# Mutational analysis of a nanobody against complex I assembly factor 3

The target is NADH dehydrogenase [ubiquinone] 1 alpha subcomplex assembly factor 3 from Rhodospirillales.

Target sequence: MSLDISPEIPVGRQIIQRYGECRFVISELLYKCPVVVFSNKTNIWDVTLLPNDESILGLIPIILDEGHVDLLLLGCGEVISPLTENIRSEFKKKNIIVENMDTGAACRTFNVLIAEDRRVAAALIPVN

Starting nanobody, numbered sequentially: EVQLVESGGGLVQAGGSLRLSCVASGISFMNHQMAWYRQPPGNERDWVATIFKGKTYYADSVKGRFTVSRDNAKNTLYLQMNSLEPEDTATYYCWDNEYQIWGQGTLVTVSS

Modelled complex:
């Protein structure tokens, strides 16, 4: 089941329009894989649907390549998985706060924060 | 001025092959996430293939039949389409993720 969650967002910003059925529609483009959504573009995230700690830590250089964000939303699938304090500490060393949640919550939160001009990225695992 | 220009579309019989090209001007797209999308007549634009950091990704409907590649020296993205089916009929678009721009499209018509 796909959910349409497209709020009013300034021109040039990414909008997560739909999620579900193992896909995303983001700024009119279809993705059938994990992604990292930035304010200005969406990159493919080359991980499995169950990323391990190494894959999550690998988001740090991906984010830094795109410029700094203050907050990373980690949509970790249909259920929330805990993050270790080691992972949180590694992000904090780069001044990135990470918040893990289910993918749907991450999608909705991203759109709200982008509309507020927050420096946020979302790393998302697709869900059914 | 930054532009993407697709070419190589045309009329082809089912089972045939075509190679689409997308030439970038005004930029280098080396290391960019680049993609092909298609819009069948009367339908929404659908994802076809993406190339990013040396890896390629394909929609299930084209996997095994289509190949995306790039030639950085020619600043050109390619889509090799084999074993074409009438359902592949669409306008094909090139997309540069870094610049968030589309080409103008090239029409592919596959007759039965």

All structures and binding effects described here are computed, not measured.

## The CDR loops and the target's 41–46 segment

The first step mutates the binder's tyrosine 57 to leucine and glutamine 100 to leucine, and predicted binding is far looser than for the starting baseline. Tyr57 in CDR2 originally rests against target Ile44, and Gln100 in CDR3 against target Lys41. Leucine offers neither an aromatic face nor a polar tip, but the variant cannot be placed reliably, so the cause is uncertain.

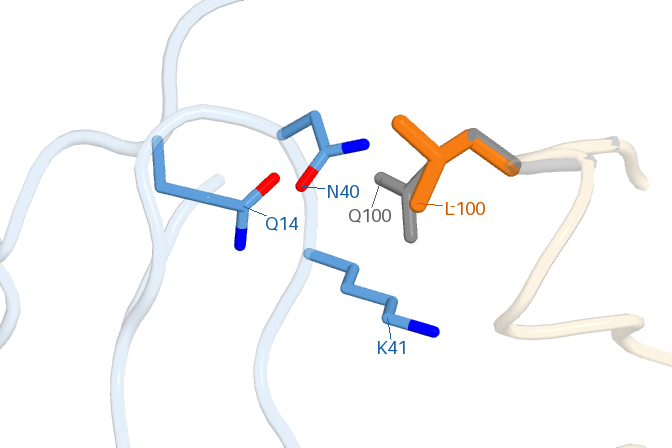
Glutamine 100 to leucine, with the old side chain gray, the new one orange, and target Gln14, Asn40 and Lys41 blue. Each close-up shows one of several predicted models, with close polar atoms joined by dashes; the discussion ignores those that don't recur across predictions.

Mutating phenylalanine 29 to isoleucine and tyrosine 99 to arginine is predicted to render the binder more potent than the baseline. Neither position, in CDR1 and CDR3 respectively, touches the target consistently before or after, so the contacts do not explain the gain. The variant becomes the baseline.

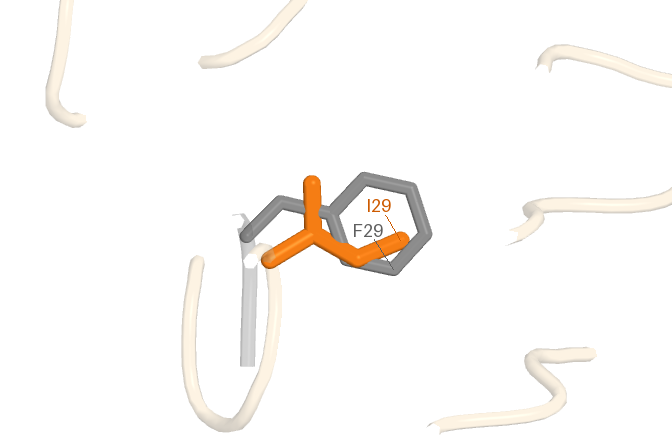
Phenylalanine 29 to isoleucine, with no target residue close enough to draw.

Bearing lysine 55 to leucine and asparagine 97 to glutamine, the binder is expected to bind much less strongly, and its placement becomes uncertain. In the baseline, Lys55 forms a salt bridge with target Asp46, while Asn97 hydrogen-bonds to target Asn43 and the backbone of Thr42. Leucine removes the charge, and glutamine's extra methylene may push the amide out of register.

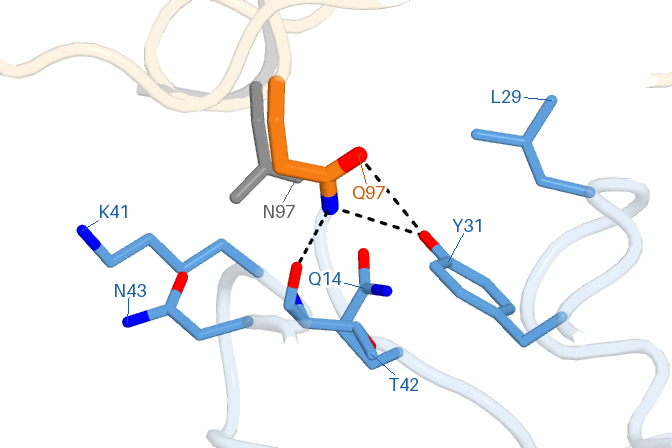
Asparagine 97 to glutamine, shown with target residues including Lys41, Thr42 and Asn43.

If tyrosine 57 to aspartate and glutamate 98 to glutamine are introduced, predicted binding weakens sharply. Aspartate offers target Ile44 little nonpolar surface, and glutamine cannot keep Glu98's salt bridge to target Lys41. No dependable complex emerges, and any relief of repulsion between Glu98 and nearby target Glu66 appears insufficient to compensate.

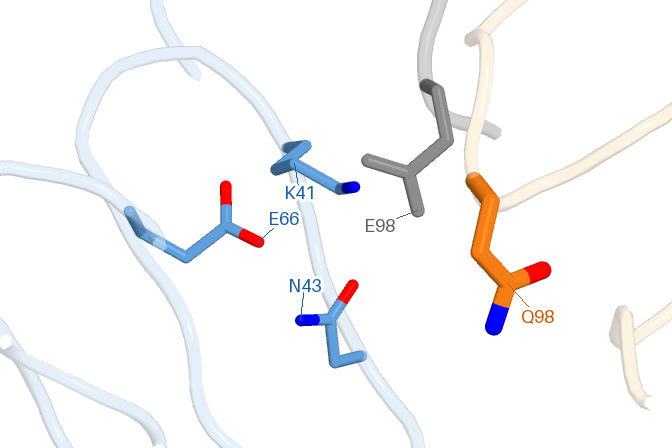
Glutamate 98 to glutamine, shown with target Lys41, Asn43 and Glu66.

## Around target Leu29, Asn43 and Glu66

The variant with tryptophan 95 to tyrosine and glutamate 98 to tyrosine is expected to show far weaker binding than the baseline. It shrinks the ring lying against target Leu29 and removes the charge paired with target Lys41. Either could matter, and the new contacts cannot be assigned with confidence.

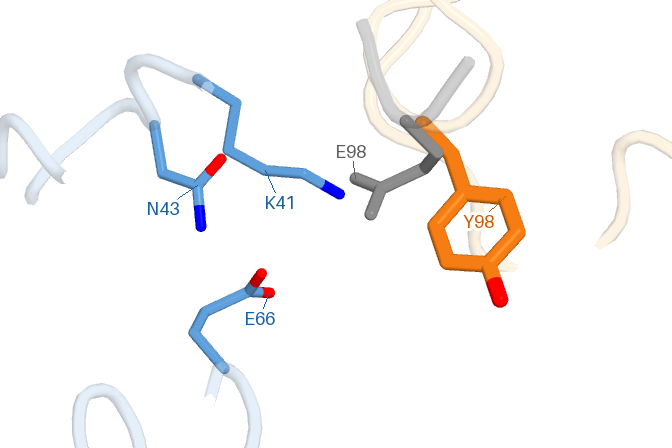
Glutamate 98 to tyrosine, shown with target Lys41, Asn43 and Glu66.

The binder bearing phenylalanine 52 to glutamine and glutamate 98 to tyrosine is predicted to hold the target far worse than the baseline, with no settled orientation. It gives up the Phe52 ring against target Asn43 and, again, the bridge to target Lys41. The recurrence casts suspicion on Tyr98, although neither step isolates it.

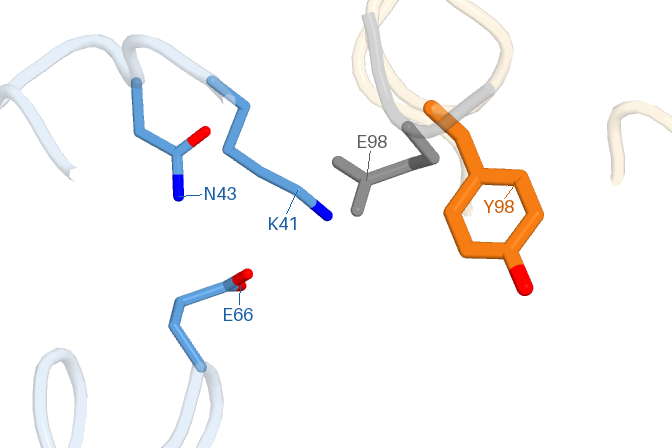
Glutamate 98 to tyrosine, beside target Lys41, Asn43 and Glu66.

With phenylalanine 52 to arginine and tryptophan 95 to methionine, predicted binding is tighter than the baseline's. Position 52 exchanges its contact with target Asn43 for salt bridges to Asp65 and Glu66 on a target helix, while Met95 only grazes target Leu29. Binder Tyr37 gains packing and a hydrogen bond with target Tyr31. Binder Gln33 loses its bonds to the target backbone at Thr42 and Ile44, and now hydrogen-bonds to Asn43 instead of resting against it. Charge complementarity plausibly contributes, but the credit belongs to the pair, and both mutations are carried forward.

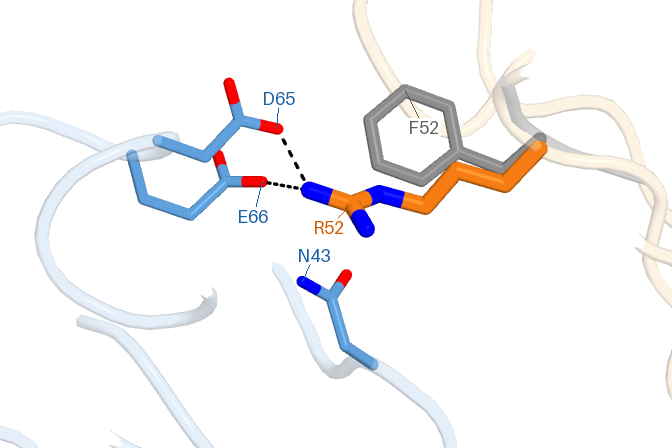
Phenylalanine 52 to arginine, shown with target Asn43, Asp65 and Glu66.

Mutating isoleucine 29 to asparagine and glutamine 33 to serine is predicted to make the binder more potent than this new baseline. Position 29 still has no lasting contact, and the short Ser33 gives up the hydrogen bond to target Asn43, while binder Gln100 regains its starting contact with target Lys41. A smaller residue at 33 may let CDR3 settle, though the contacts do not establish this. Both mutations enter the baseline.

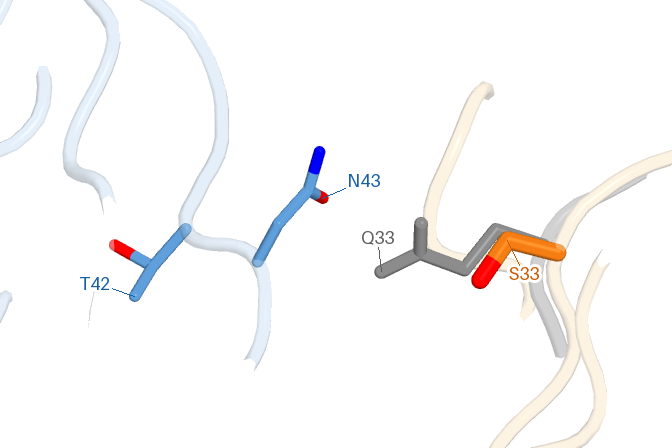
Glutamine 33 to serine, shown with target Thr42 and Asn43.

## CDR2 and CDR3 opposite target Ile44 and Lys41

Carrying tyrosine 57 to asparagine and asparagine 97 to histidine, the binder is computed to bind much less strongly. Tyr57 by now lies against target Ile44 and Asp46; Asn57 keeps the former contact and hydrogen-bonds to the latter. His97, however, loses the hydrogen bonds to target Thr42 and Asn43 and merely brushes Lys41 and Thr42, while binder Gln100 loses its packing. The imidazole ring may fit poorly where a small amide reaches the target's strand.

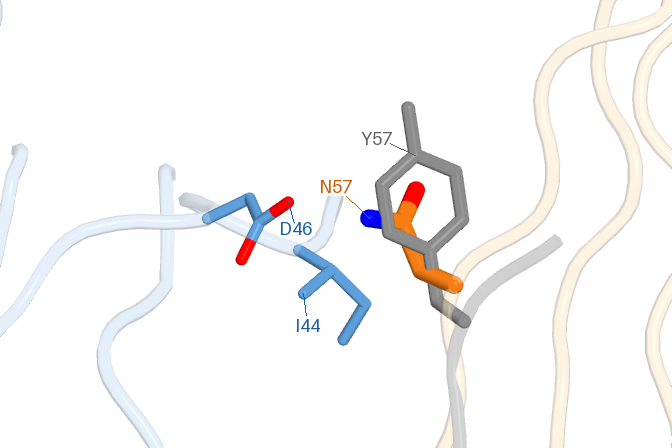
Tyrosine 57 to asparagine, shown with target Ile44 and Asp46.

If serine 28 to threonine and glutamine 100 to arginine are introduced, binding is expected to weaken greatly. Ser28 has no stable target contact, whereas Gln100 lies against target Lys41, where arginine would bring positive charges together. Repulsion is plausible, but there is no trustworthy structure of the variant to confirm it.

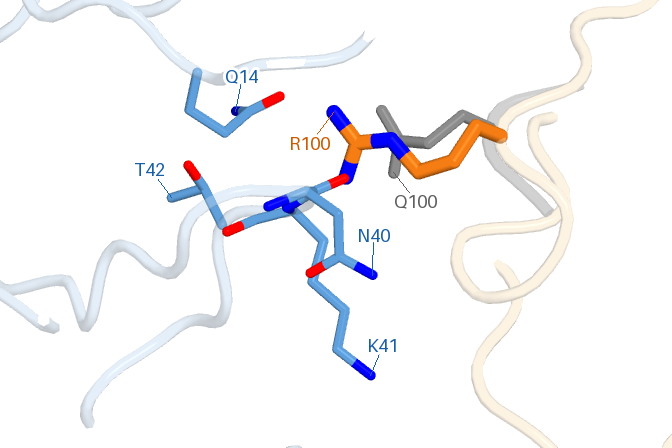
Glutamine 100 to arginine, shown with target Gln14, Asn40, Lys41 and Thr42.

The variant with glutamate 98 to lysine and glutamine 100 to phenylalanine is predicted to show much weaker binding than the baseline. Both original residues engage target Lys41. Reversing the charge at 98 probably turns attraction into repulsion, despite the nearby target Glu66, and phenylalanine adds nonpolar bulk beside a polar loop. The binding mode is left unresolved.

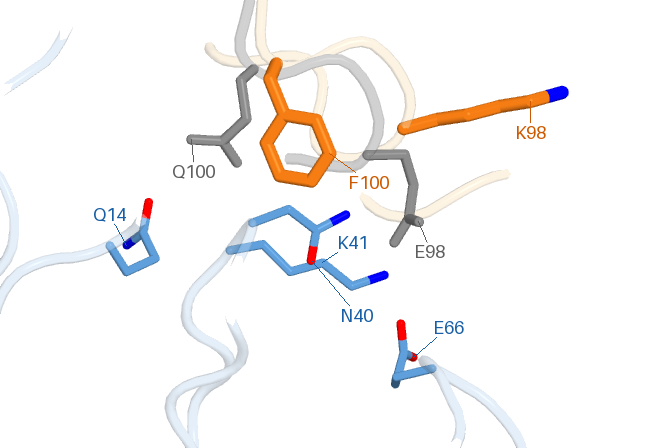
Glutamine 100 to phenylalanine and glutamate 98 to lysine, shown with target Gln14, Asn40, Lys41 and Glu66.

The binder bearing glycine 54 to glutamate and glutamine 100 to arginine is expected to adhere far worse than the baseline, and cannot be positioned reliably. Gly54 makes no persistent contact, although its flexibility could matter to CDR2. Arg100 has now fared badly with two different partners, strengthening the inference that positive charge is unwelcome beside target Lys41.

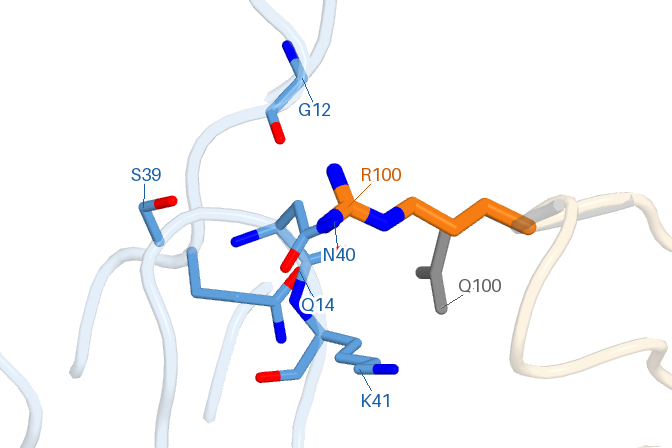
Glutamine 100 to arginine, shown with target residues including Gln14, Asn40 and Lys41.

With asparagine 97 to aspartate and glutamate 98 to isoleucine, modelled binding is far looser than the baseline's. Asp97 takes over the salt bridge to target Lys41 but forfeits the hydrogen bonds to Thr42 and Asn43. Ile98 scarcely reaches target Lys41 and Glu66, and binder Tyr57 comes away from target Ile44. A relocated salt bridge apparently cannot replace the original arrangement.

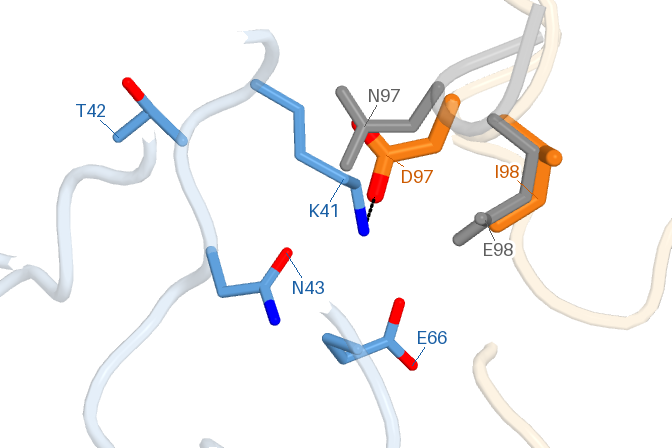
Asparagine 97 to aspartate and glutamate 98 to isoleucine, shown with target Lys41, Thr42, Asn43 and Glu66.

Mutating asparagine 29 to phenylalanine and arginine 99 to tyrosine is predicted to leave the binder about as potent as the baseline, which is retained. Neither position engages the target steadily in either form. Since both revert to their starting residues, the changes there seem jointly dispensable in this background, despite the gain in the second step.

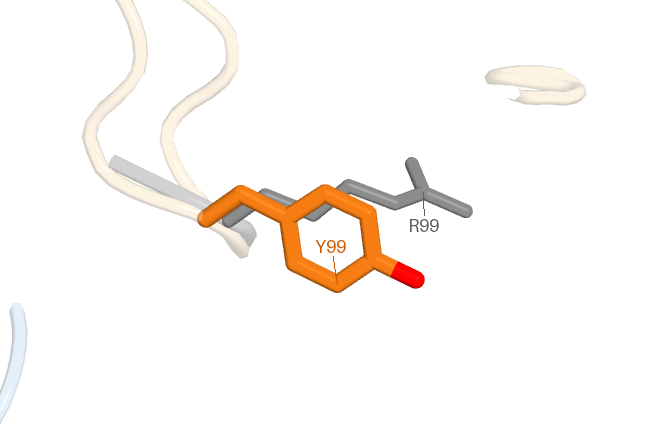
Arginine 99 to tyrosine, with no target residue close enough to draw.

Bearing tyrosine 57 to histidine and asparagine 97 to leucine, the binder is predicted to bind far less strongly, without a well-defined complex. Leucine resembles asparagine in size, but its side chain cannot hydrogen-bond to target Thr42 or Asn43. Histidine presumably also covers target Ile44 and Asp46 less well than tyrosine.

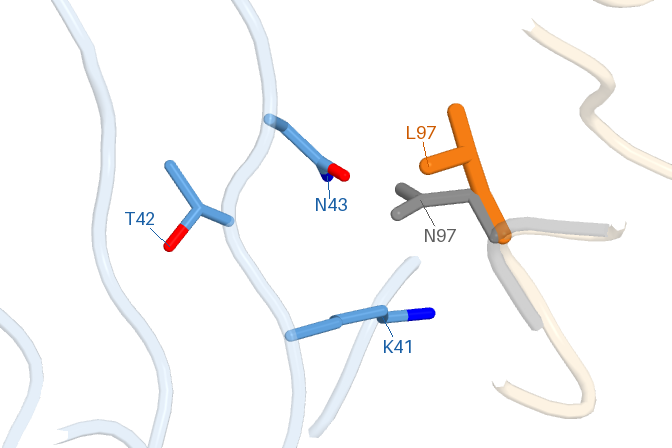
Asparagine 97 to leucine, shown with target Lys41, Thr42 and Asn43.

If tyrosine 57 to leucine and asparagine 97 to phenylalanine are introduced, computed binding weakens severely. The ring against target Ile44 is removed, and a bulky hydrophobe replaces the amide bonded to target Thr42 and Asn43. This may leave polar groups unsatisfied, although the variant's geometry is too uncertain to tell.

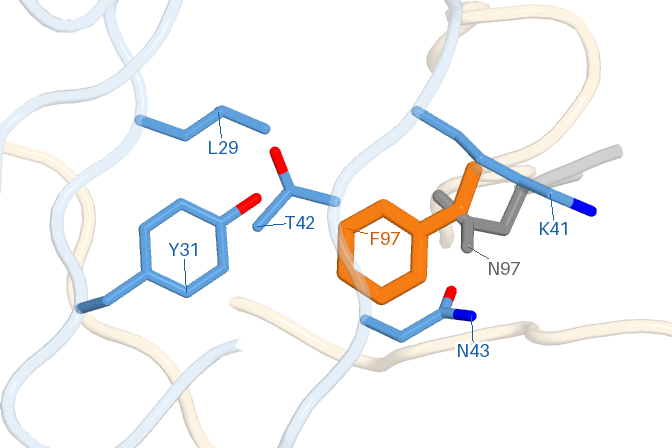
Asparagine 97 to phenylalanine, shown with target Leu29, Tyr31, Lys41, Thr42 and Asn43.

## The interface as a whole

The best design is the baseline set in the eighth step, which is predicted to bind far better than the start and has a confidently modelled interface. It differs from the start at Asn29, Ser33, Arg52, Met95 and Arg99.

Final sequence: EVQLVESGGGLVQAGGSLRLSCVASGISNMNHSMAWYRQPPGNERDWVATIRKGKTYYADSVKGRFTVSRDNAKNTLYLQMNSLEPEDTATYYCMDNERQIWGQGTLVTVSS

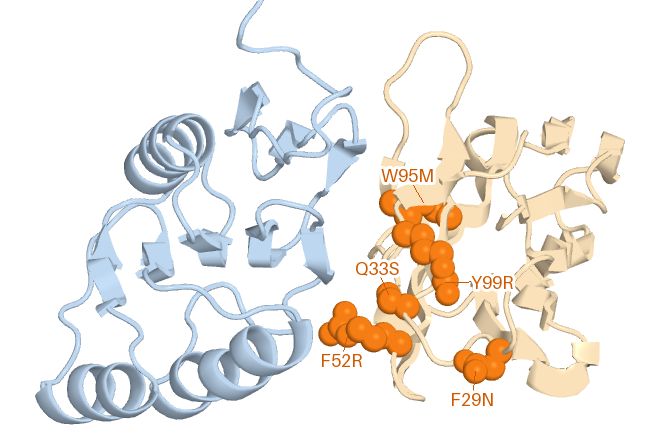
The final complex, with the target pale blue, the binder pale orange, and side chains that differ from the start as orange spheres.

The modelled interface draws heavily on framework residues that no step mutates. Binder Tyr37, Arg45 and Trp102 surround target Leu29, and the backbones of binder Arg45 and Trp47 hydrogen-bond to that of target Leu30. Trp47 also covers target Tyr31, Cys33 and Ile44, while binder Glu44 and Asp46 pair with target Arg18 and Lys32, respectively.

Alongside this surface, the predictions favor positive charge in CDR2 facing the target's acidic helix. Arg52 bridges to it when introduced with Met95, although in the final model it is binder Lys53 that pairs with target Asp65. Neither a large aromatic at 95 nor a long polar side chain at 33 appears necessary.

Most consistently, the predictions favor keeping tyrosine at 57 against target Ile44, the short amide of asparagine at 97 for target Thr42 and Asn43, and an acidic glutamate at 98 with a neutral glutamine at 100 beside target Lys41. Mutations come in pairs, so individual roles remain inferences, but every variant altering any of these positions is predicted to bind far worse. The changes to avoid are thus smaller residues at 57, longer, charged or hydrophobic ones at 97, loss of the acid at 98, and positive or hydrophobic side chains at 100.